# A nanobody against the ribosomal silencing factor RsfS

The target was RsfS from Erysipelothrix sp., or possibly one domain of it: MNNLILEKTIKVLQDKLAKEINIIDFQKENPFTDYFVICETGSQRQIDAVLSGFNELRKKEEIEIRDIDGKASSGWVAIDLYDVVVHVFDKETRNHYEIDKLFYKYPQKMVKEDVSDLS

The starting nanobody was: QVQLVESGGGVVQTGDSLMLSCTVSGHSFMKGVYGWFRQTPRKQREFVAAIFVLEGKTIYGNSVKGRFTVSRDNAKNMVYLRMNSLKPEDTAVYFCAVHEGPNVDDVRPEDFDYWGQGTQVTVSS

Backbone model:
């Protein structure tokens, strides 16, 4: 990984059991952020667990959160970490909006699941 | 605690250009829709332009299409309205507004959740 914030983001998401983690690389063409990280959870309550994970990351690693857009109850929250914007969905809302497809012309990479997922 | 503050209004001549700015603070609308509206004392609020942040799509009211451009500076969390070829009919108070969701069905004032206080633009003959 060539971005420390991106690596820490993926770790938080995996620790909170977020699935289908997709990284969109804007290739420095977006002046606002370098990456989107798009993922889903099984429920709106699990979105709250993800939010708590990023708050812990902020406190323990002194990583800045610029802002948070949305609520877990809406099924879609965006977390702005400056170099990375994390989009956390419940499954139904992700399937509804399909935002990954809006960025098809940029490189995208699905994060592999942890080593224990097939044991 | 969400605040939108317009700036850049003033008095200009017919044919001039002017750029309005909208500073957004207190919250980032990374998936929202930003709109510009305008109002004269005796008319209803008219849609001017909108930018759909997630898609990067822009739309314009018929009376300003081809003359006005809406844009956003993601790094500064600012929205702009560049107004070219201004006419006396463009005289109004201009408002910046934001809708929290990724899309709106129509671009109507009631679809927007937060509003600025407005900035006056006066176009002299």
């Amino acid at each position: 990984m060539n971005n420390l914030i991106l690596e820490k983001t993926i770790k938080v998401l995996q620790d909170k059991l977020a699935k289908e983690i997709n990284i969109i690389d804007f290739q420095k063409e977006n002046p606002f952020t370098d990456y989107f990280v798009i993922c889903e959870t099984g429920s709106q309550r699990q979105i709250d667990a993800v939010l708590s994970g990023f708050n812990e990351l902020r406190k323990k690693e002194e990583i800045e959160i610029r802002d948070i857009d949305g609520k877990a109850s809406s099924g879609w929250v965006a977390i702005d970490l400056y170099d990375v914007v994390v989009h956390v969905f419940d499954k139904e809302t992700r399937n509804h909006y399909e935002i990954d497809k809006l960025f098809y012309k940029y490189p995208q990479k699905m994060v592999k699941e942890d080593v224990s997922d097939l044991s | 605690q969400v605040q939108l503050v317009e700036s850049g209004g003033g008095v200009v001549q017919t044919g001039d250009s002017l750029m309005l700015s909208c500073t957004v603070s207190g919250h980032s609308f990374m998936k929202g829709v930003y709109g510009w509206f305008r109002q004269t004392p005796r008319k209803q609020r008219e849609f001017v332009a909108a930018i759909f942040v997630l898609e990067g799509k822009t739309i314009y009211g018929n009376s300003v299409k081809g003359r006005f451009t809406v844009s956003r500076d993601n790094a500064k969390n600012m929205v702009y309205l560049r107004m070219n070829s201004l006419k006396p009919e463009d005289t109004a108070v201009y408002f910046c507004a934001v809708h929290e969701g990724p899309n709106v069905d129509d671009v109507r004032p009631e679809d927007f959740d937060y509003w600025g206080q407005g900035t006056q633009v006066t176009v002299s003959s």

Numbering runs sequentially along each chain, with no antibody scheme. The structures and effects described here came from prediction, not measurement, and real binding may differ.

The site had two neighboring parts. The binder's CDR1 lay along the target's acidic Asp67 and Asp69 and reached Trp76. Leu54 of CDR2 sat among the target's Phe36, Trp76, Ile99, Leu102 and Phe103, while Pro102 of CDR3 rested against the target's Trp76 and Tyr97. Each trial altered the running best, initially this starting design.

## The acidic strand and the edges of the site

The first trial changed the binder's Ser28 to Asp, which was expected to hurt badly. Serine had lain against the target's Asp67, hydrogen bonding through its backbone, but the variant could not be placed reliably. A negative charge beside Asp67 and Asp69 was probably repelled.

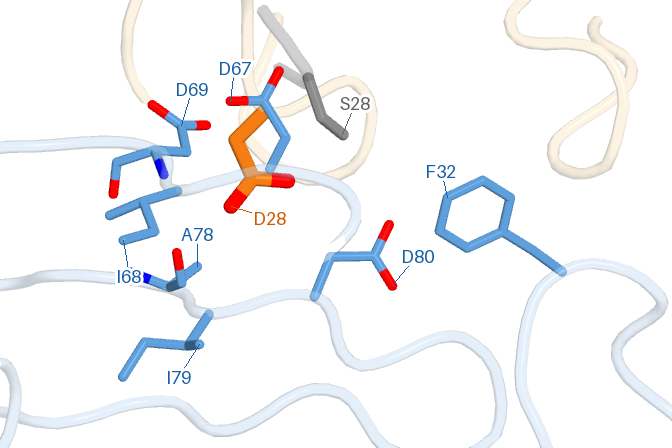
Ser28 to Asp, overlaid on the earlier pose near the target's Asp67 and Asp69, with the old side chain gray, the new one orange and target residues blue. The close-ups each come from a single predicted structure, whose polar contacts are dashed; the text goes by what most predictions agree on, which may be fewer bonds.

Changing Gly26 to Lys and Ser28 to Met left predicted affinity about the same, so the starting design stayed. Glycine had grazed the target's Asp67, and lysine found no lasting partner. Methionine gave up serine's hydrogen bond and only brushed the target's Asp69.

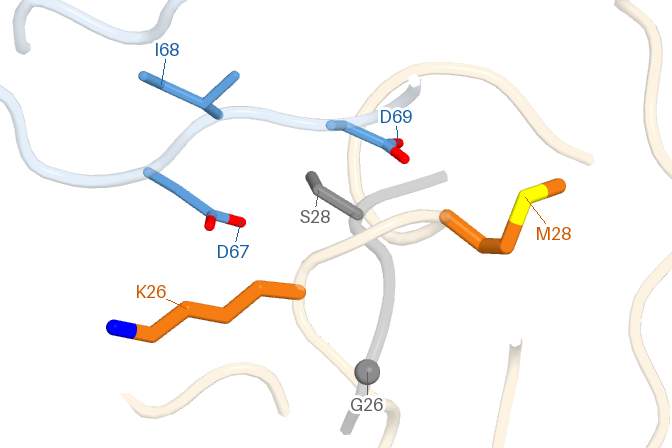
Gly26 to Lys and Ser28 to Met near the target's Asp67 and Asp69, with the old binder overlaid on the new pose.

Gly56 to Ser, in CDR2, came out ahead in the prediction and became the running best. Glycine had made no stable contact, and serine just reached the target's Phe32. Elsewhere, the binder's Ser28 gained contact with the target's Asp69, and its Pro102 with Ile99, so the benefit may have been indirect.

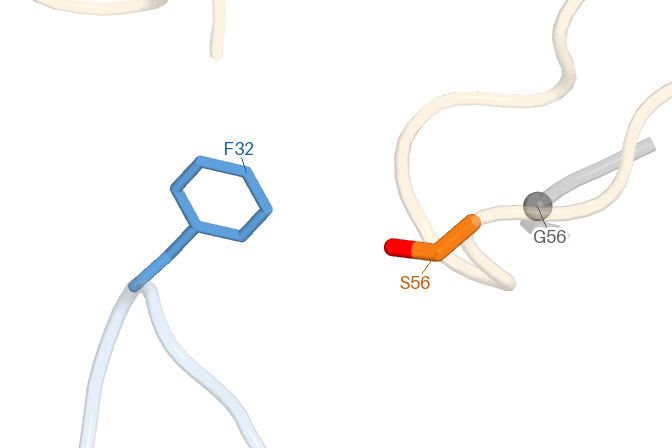
Gly56 to Ser beside the target's Phe32.

With Phe29 to Thr, Ser56 to Asp and Pro102 to Arg, predicted affinity was far lower. No dependable pose emerged. The first two positions had touched the target only lightly, whereas proline had nestled against its Trp76, Tyr97 and Ile99. Arginine might have suited that nonpolar surface poorly, but the changes could not be separated.

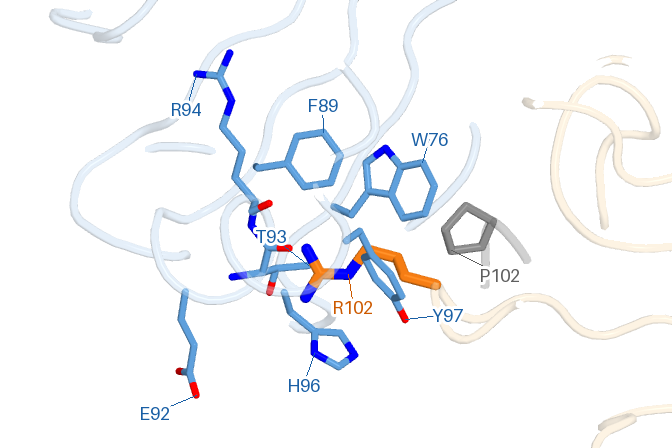
Pro102 to Arg, overlaid on the earlier pose near the target's Trp76 and Tyr97.

Gly101 to Val, in CDR3, made little difference to the prediction and was not kept. Both residues merely skimmed the target's Tyr97. The binder's His27 gained a hydrogen bond to the target's Asp69, while its Pro102 lost Ile99, among shifts that apparently balanced out.

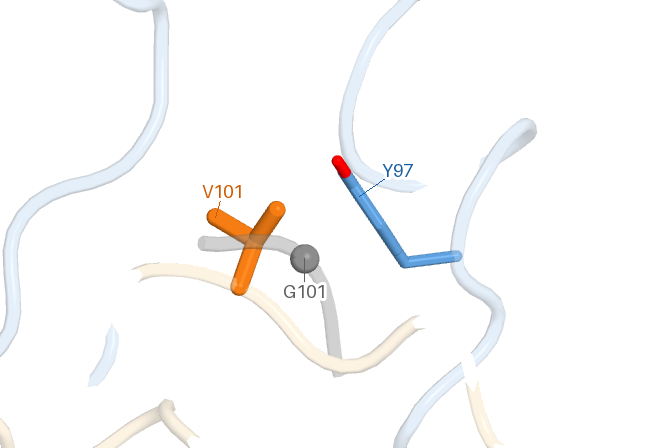
Gly101 to Val beside the target's Tyr97.

Ser28 to Arg together with Asn103 to Thr was expected to enhance affinity, and both were carried forward. Arginine traded serine's hydrogen bonds for a salt bridge with the target's Asp67 and stayed against Asp69. Threonine settled onto the target's Leu102, which asparagine had scarcely reached. Complementary charge, better nonpolar contact or both could have contributed.

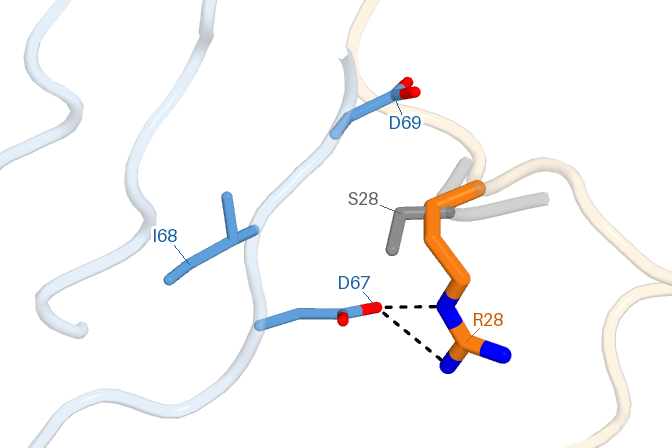
Ser28 to Arg near the target's Asp67, Ile68 and Asp69.

## Trp76 and the hydrophobic patch

The binder's Lys31 to Thr came out behind in the prediction. Lysine had lain against the target's Asp69 and Trp76 and hydrogen bonded to the Trp76 backbone. Threonine kept only the packing on Trp76, and the binder's Arg28 and Met30 also lost contacts. The shorter, uncharged side chain presumably could not span the same surface.

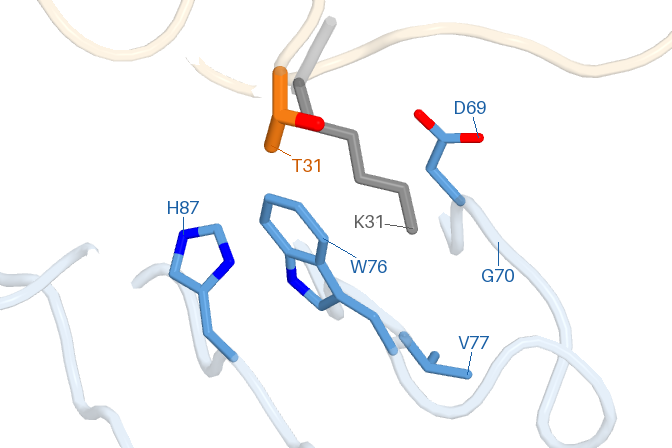
Lys31 to Thr near the target's Asp69 and Trp76.

Leu54 to Gln was expected to reduce affinity sharply. Leucine had fitted against the target's Phe36, Trp76 and Ile99, and with glutamine the prediction found no convincing complex. Burying a polar amide among those side chains was likely costly.

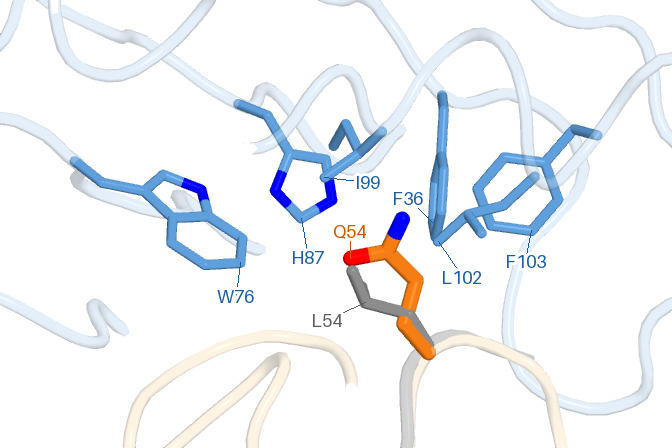
Leu54 to Gln, overlaid on the earlier pose among the target's Phe36, Trp76 and Ile99.

For Leu54 to Phe, predicted affinity was lower. The ring kept leucine's partners and also reached the target's His87, Phe89, Leu102 and Phe103. Those extra contacts did not explain the loss, though the patch may have accommodated leucine's shape more comfortably.

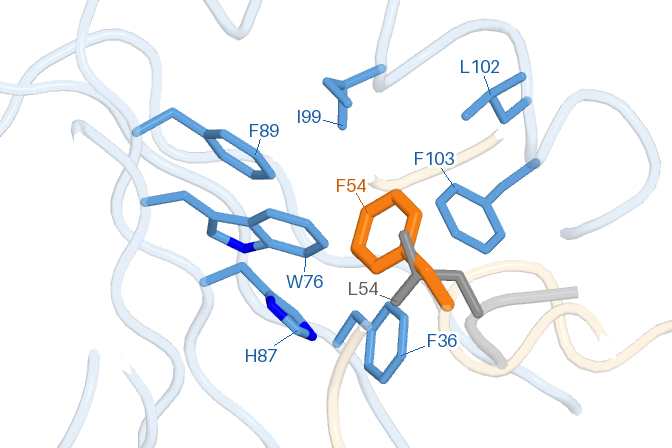
Leu54 to Phe among the target's Phe36, Trp76, His87, Phe89 and Phe103.

Lys31 to Asn fell far behind in the prediction. Like threonine, asparagine touched the target's Trp76 but lost Asp69 and the backbone hydrogen bond. The binder's Leu54 also slipped from Trp76 while gaining Phe103, suggesting that the disturbance spread beyond CDR1.

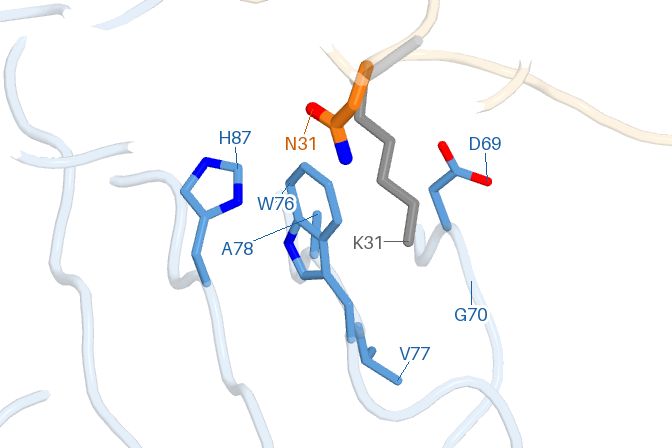
Lys31 to Asn near the target's Asp69 and Trp76.

Combining Lys31 to His, Glu100 to Met and Pro102 to Met was expected to hurt greatly, and the binder had no reliable placement. All three original residues had bordered the target's Trp76, though glutamate only faintly. Losing lysine fitted the earlier trials, but the CDR3 changes could have shared the blame.

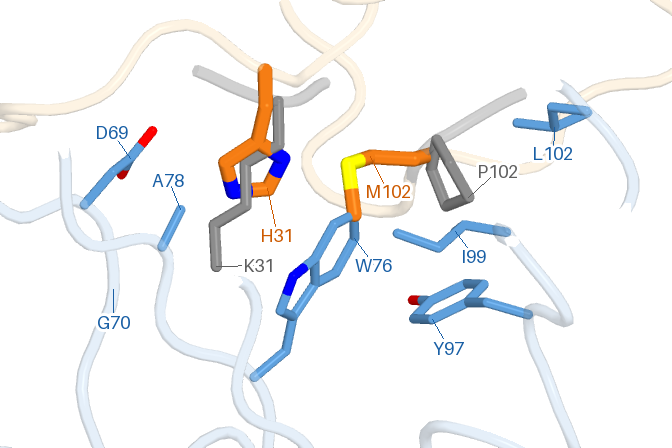
Lys31 to His and Pro102 to Met, overlaid on the earlier pose near the target's Asp69, Trp76 and Tyr97.

## CDR1 and CDR2 across the target's sheet

With Arg28 to Ser, Gly32 to Asn and Phe112 to Leu, predicted affinity was higher, and this became the running best. Arginine's salt bridge to the target's Asp67 gave way to a serine hydrogen bond with Asp69. Binder positions 32 and 112 had no persistent target contact before or after.

CDR1 seemed to have shifted, however. The binder's Phe29 gained a backbone hydrogen bond to the target's Asp69, and Met30 moved from the target's Asp67, Ile68 and Ala78 onto Phe36 and Val85. That greasier setting plausibly suited methionine, although no single change could be credited.

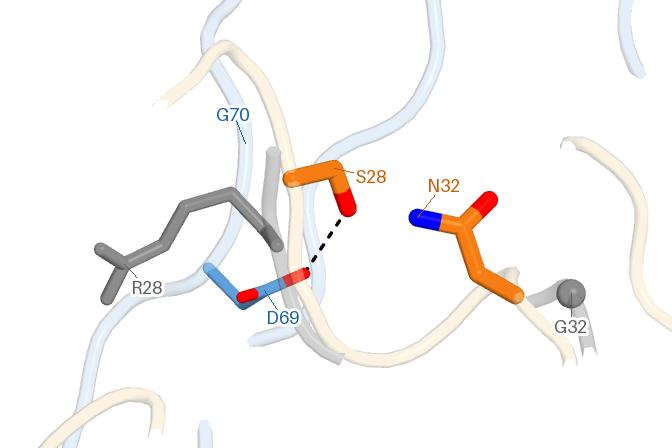
Arg28 to Ser and Gly32 to Asn, with the target's Asp69 and Gly70 and the old binder overlaid on the new pose.

Lys31 to Ile was expected to reduce affinity severely, leaving no trustworthy pose. By now lysine's only partner was the target's Trp76, yet a hydrophobic replacement did not suffice. Its long, flexible chain or its charge may have mattered more than that contact suggested.

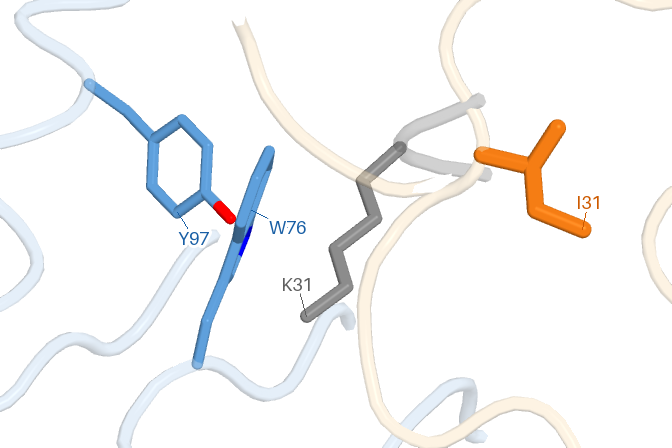
Lys31 to Ile, overlaid on the earlier pose near the target's Trp76 and Tyr97.

Phe29 to Trp, Leu54 to Val and Glu55 to Tyr together came out far behind in the prediction, without a settled pose. Phe29 had supplied a backbone hydrogen bond to the target's Asp69, Leu54 had filled the hydrophobic patch, and Glu55 had leaned on the target's Phe103. Valine may have been too short, or the new rings too bulky.

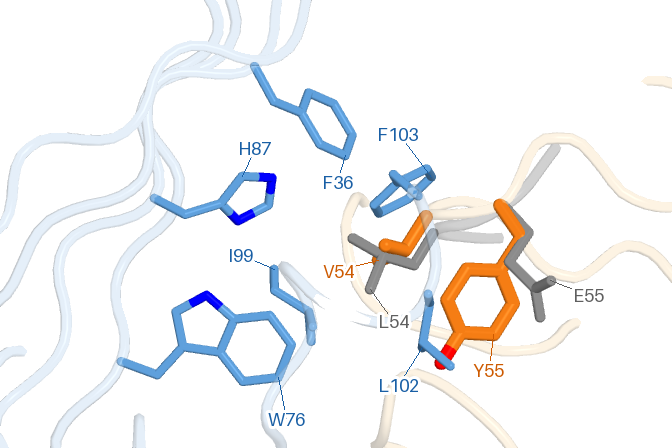
Leu54 to Val and Glu55 to Tyr near the target's Phe36, Trp76, Ile99 and Phe103.

Ser28 to Met, made alone, was expected to help and was kept. In place of serine's hydrogen bond to the target's Asp69, methionine stretched across Asp69, Gly70, Trp76 and Ala78, while the binder's Met30 lost its packing on Asp69. The same change had been neutral alongside Lys26, where it hardly reached the target. Perhaps the shifted loop now brought this surface within range.

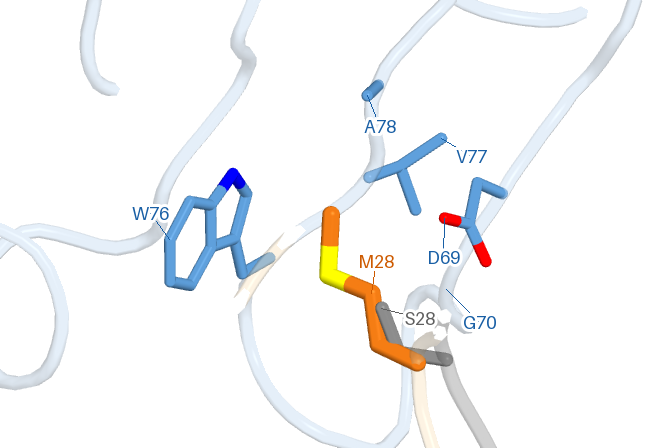
Ser28 to Met against the target's Asp69, Gly70, Trp76 and Ala78.

For Lys31 to Gly, Leu54 to Phe and Ser56 to Pro, predicted affinity was much lower. Glycine nearly lost the target's Trp76, and phenylalanine spread onto His87 and Leu102. Proline lay against the target's Asn30 and Phe32 but gave up serine's hydrogen bond to Asn30. The binder's Met30 lost the target's Phe36, Val85 and His87.

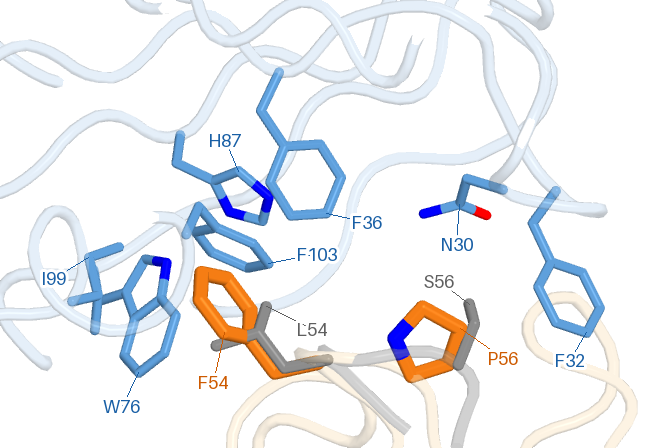
Leu54 to Phe and Ser56 to Pro near the target's Asn30, Phe32, Phe36 and His87.

Leu54 to Phe by itself was also expected to hurt badly. Again the ring added the target's His87 and Leu102, and again the binder's Met30 lost Phe36, Val85 and His87. This change alone was therefore enough to dislodge Met30, probably by competing for the same space.

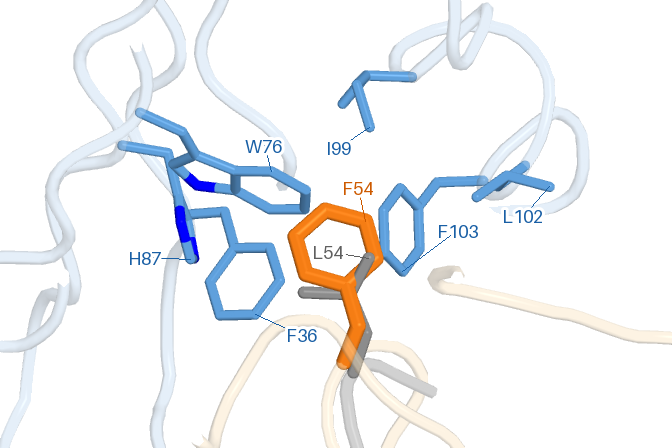
Leu54 to Phe among the target's Phe36, Trp76, His87 and Phe103.

## The whole interface

The best design overall carried Ser28 to Met, Gly32 to Asn, Gly56 to Ser, Asn103 to Thr and Phe112 to Leu. It came out far ahead of the start in the prediction, with a confidently modelled interface.

Its sequence was: QVQLVESGGGVVQTGDSLMLSCTVSGHMFMKNVYGWFRQTPRKQREFVAAIFVLESKTIYGNSVKGRFTVSRDNAKNMVYLRMNSLKPEDTAVYFCAVHEGPTVDDVRPEDLDYWGQGTQVTVSS

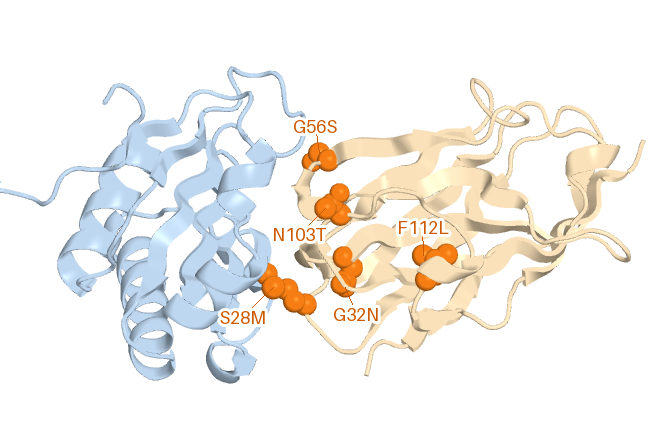
The final complex, with the target pale blue, the binder pale orange and side chains that differ from the start as orange spheres.

The predictions favored nonpolar side chains fitted closely around the target's Trp76 and Phe36. At binder position 54 that meant leucine, with Met30 alongside on the target's Phe32, Phe36, Val85 and His87. Lysine was preferred at 31, and methionine at 28 once it could reach Trp76 and Ala78. Supporting these were backbone hydrogen bonds from binder residues 29 and 30 to the target's Asp69, and a small hydroxyl side chain at 56 bonding to the target's Asn30. The binder's Pro102 rested on the target's Tyr97 and Leu102, though it was never changed alone.

The predictions argued against a negative charge at 28, a shorter or branched replacement for Lys31, and a polar amide or bulky ring at 54, even when that ring touched more of the target.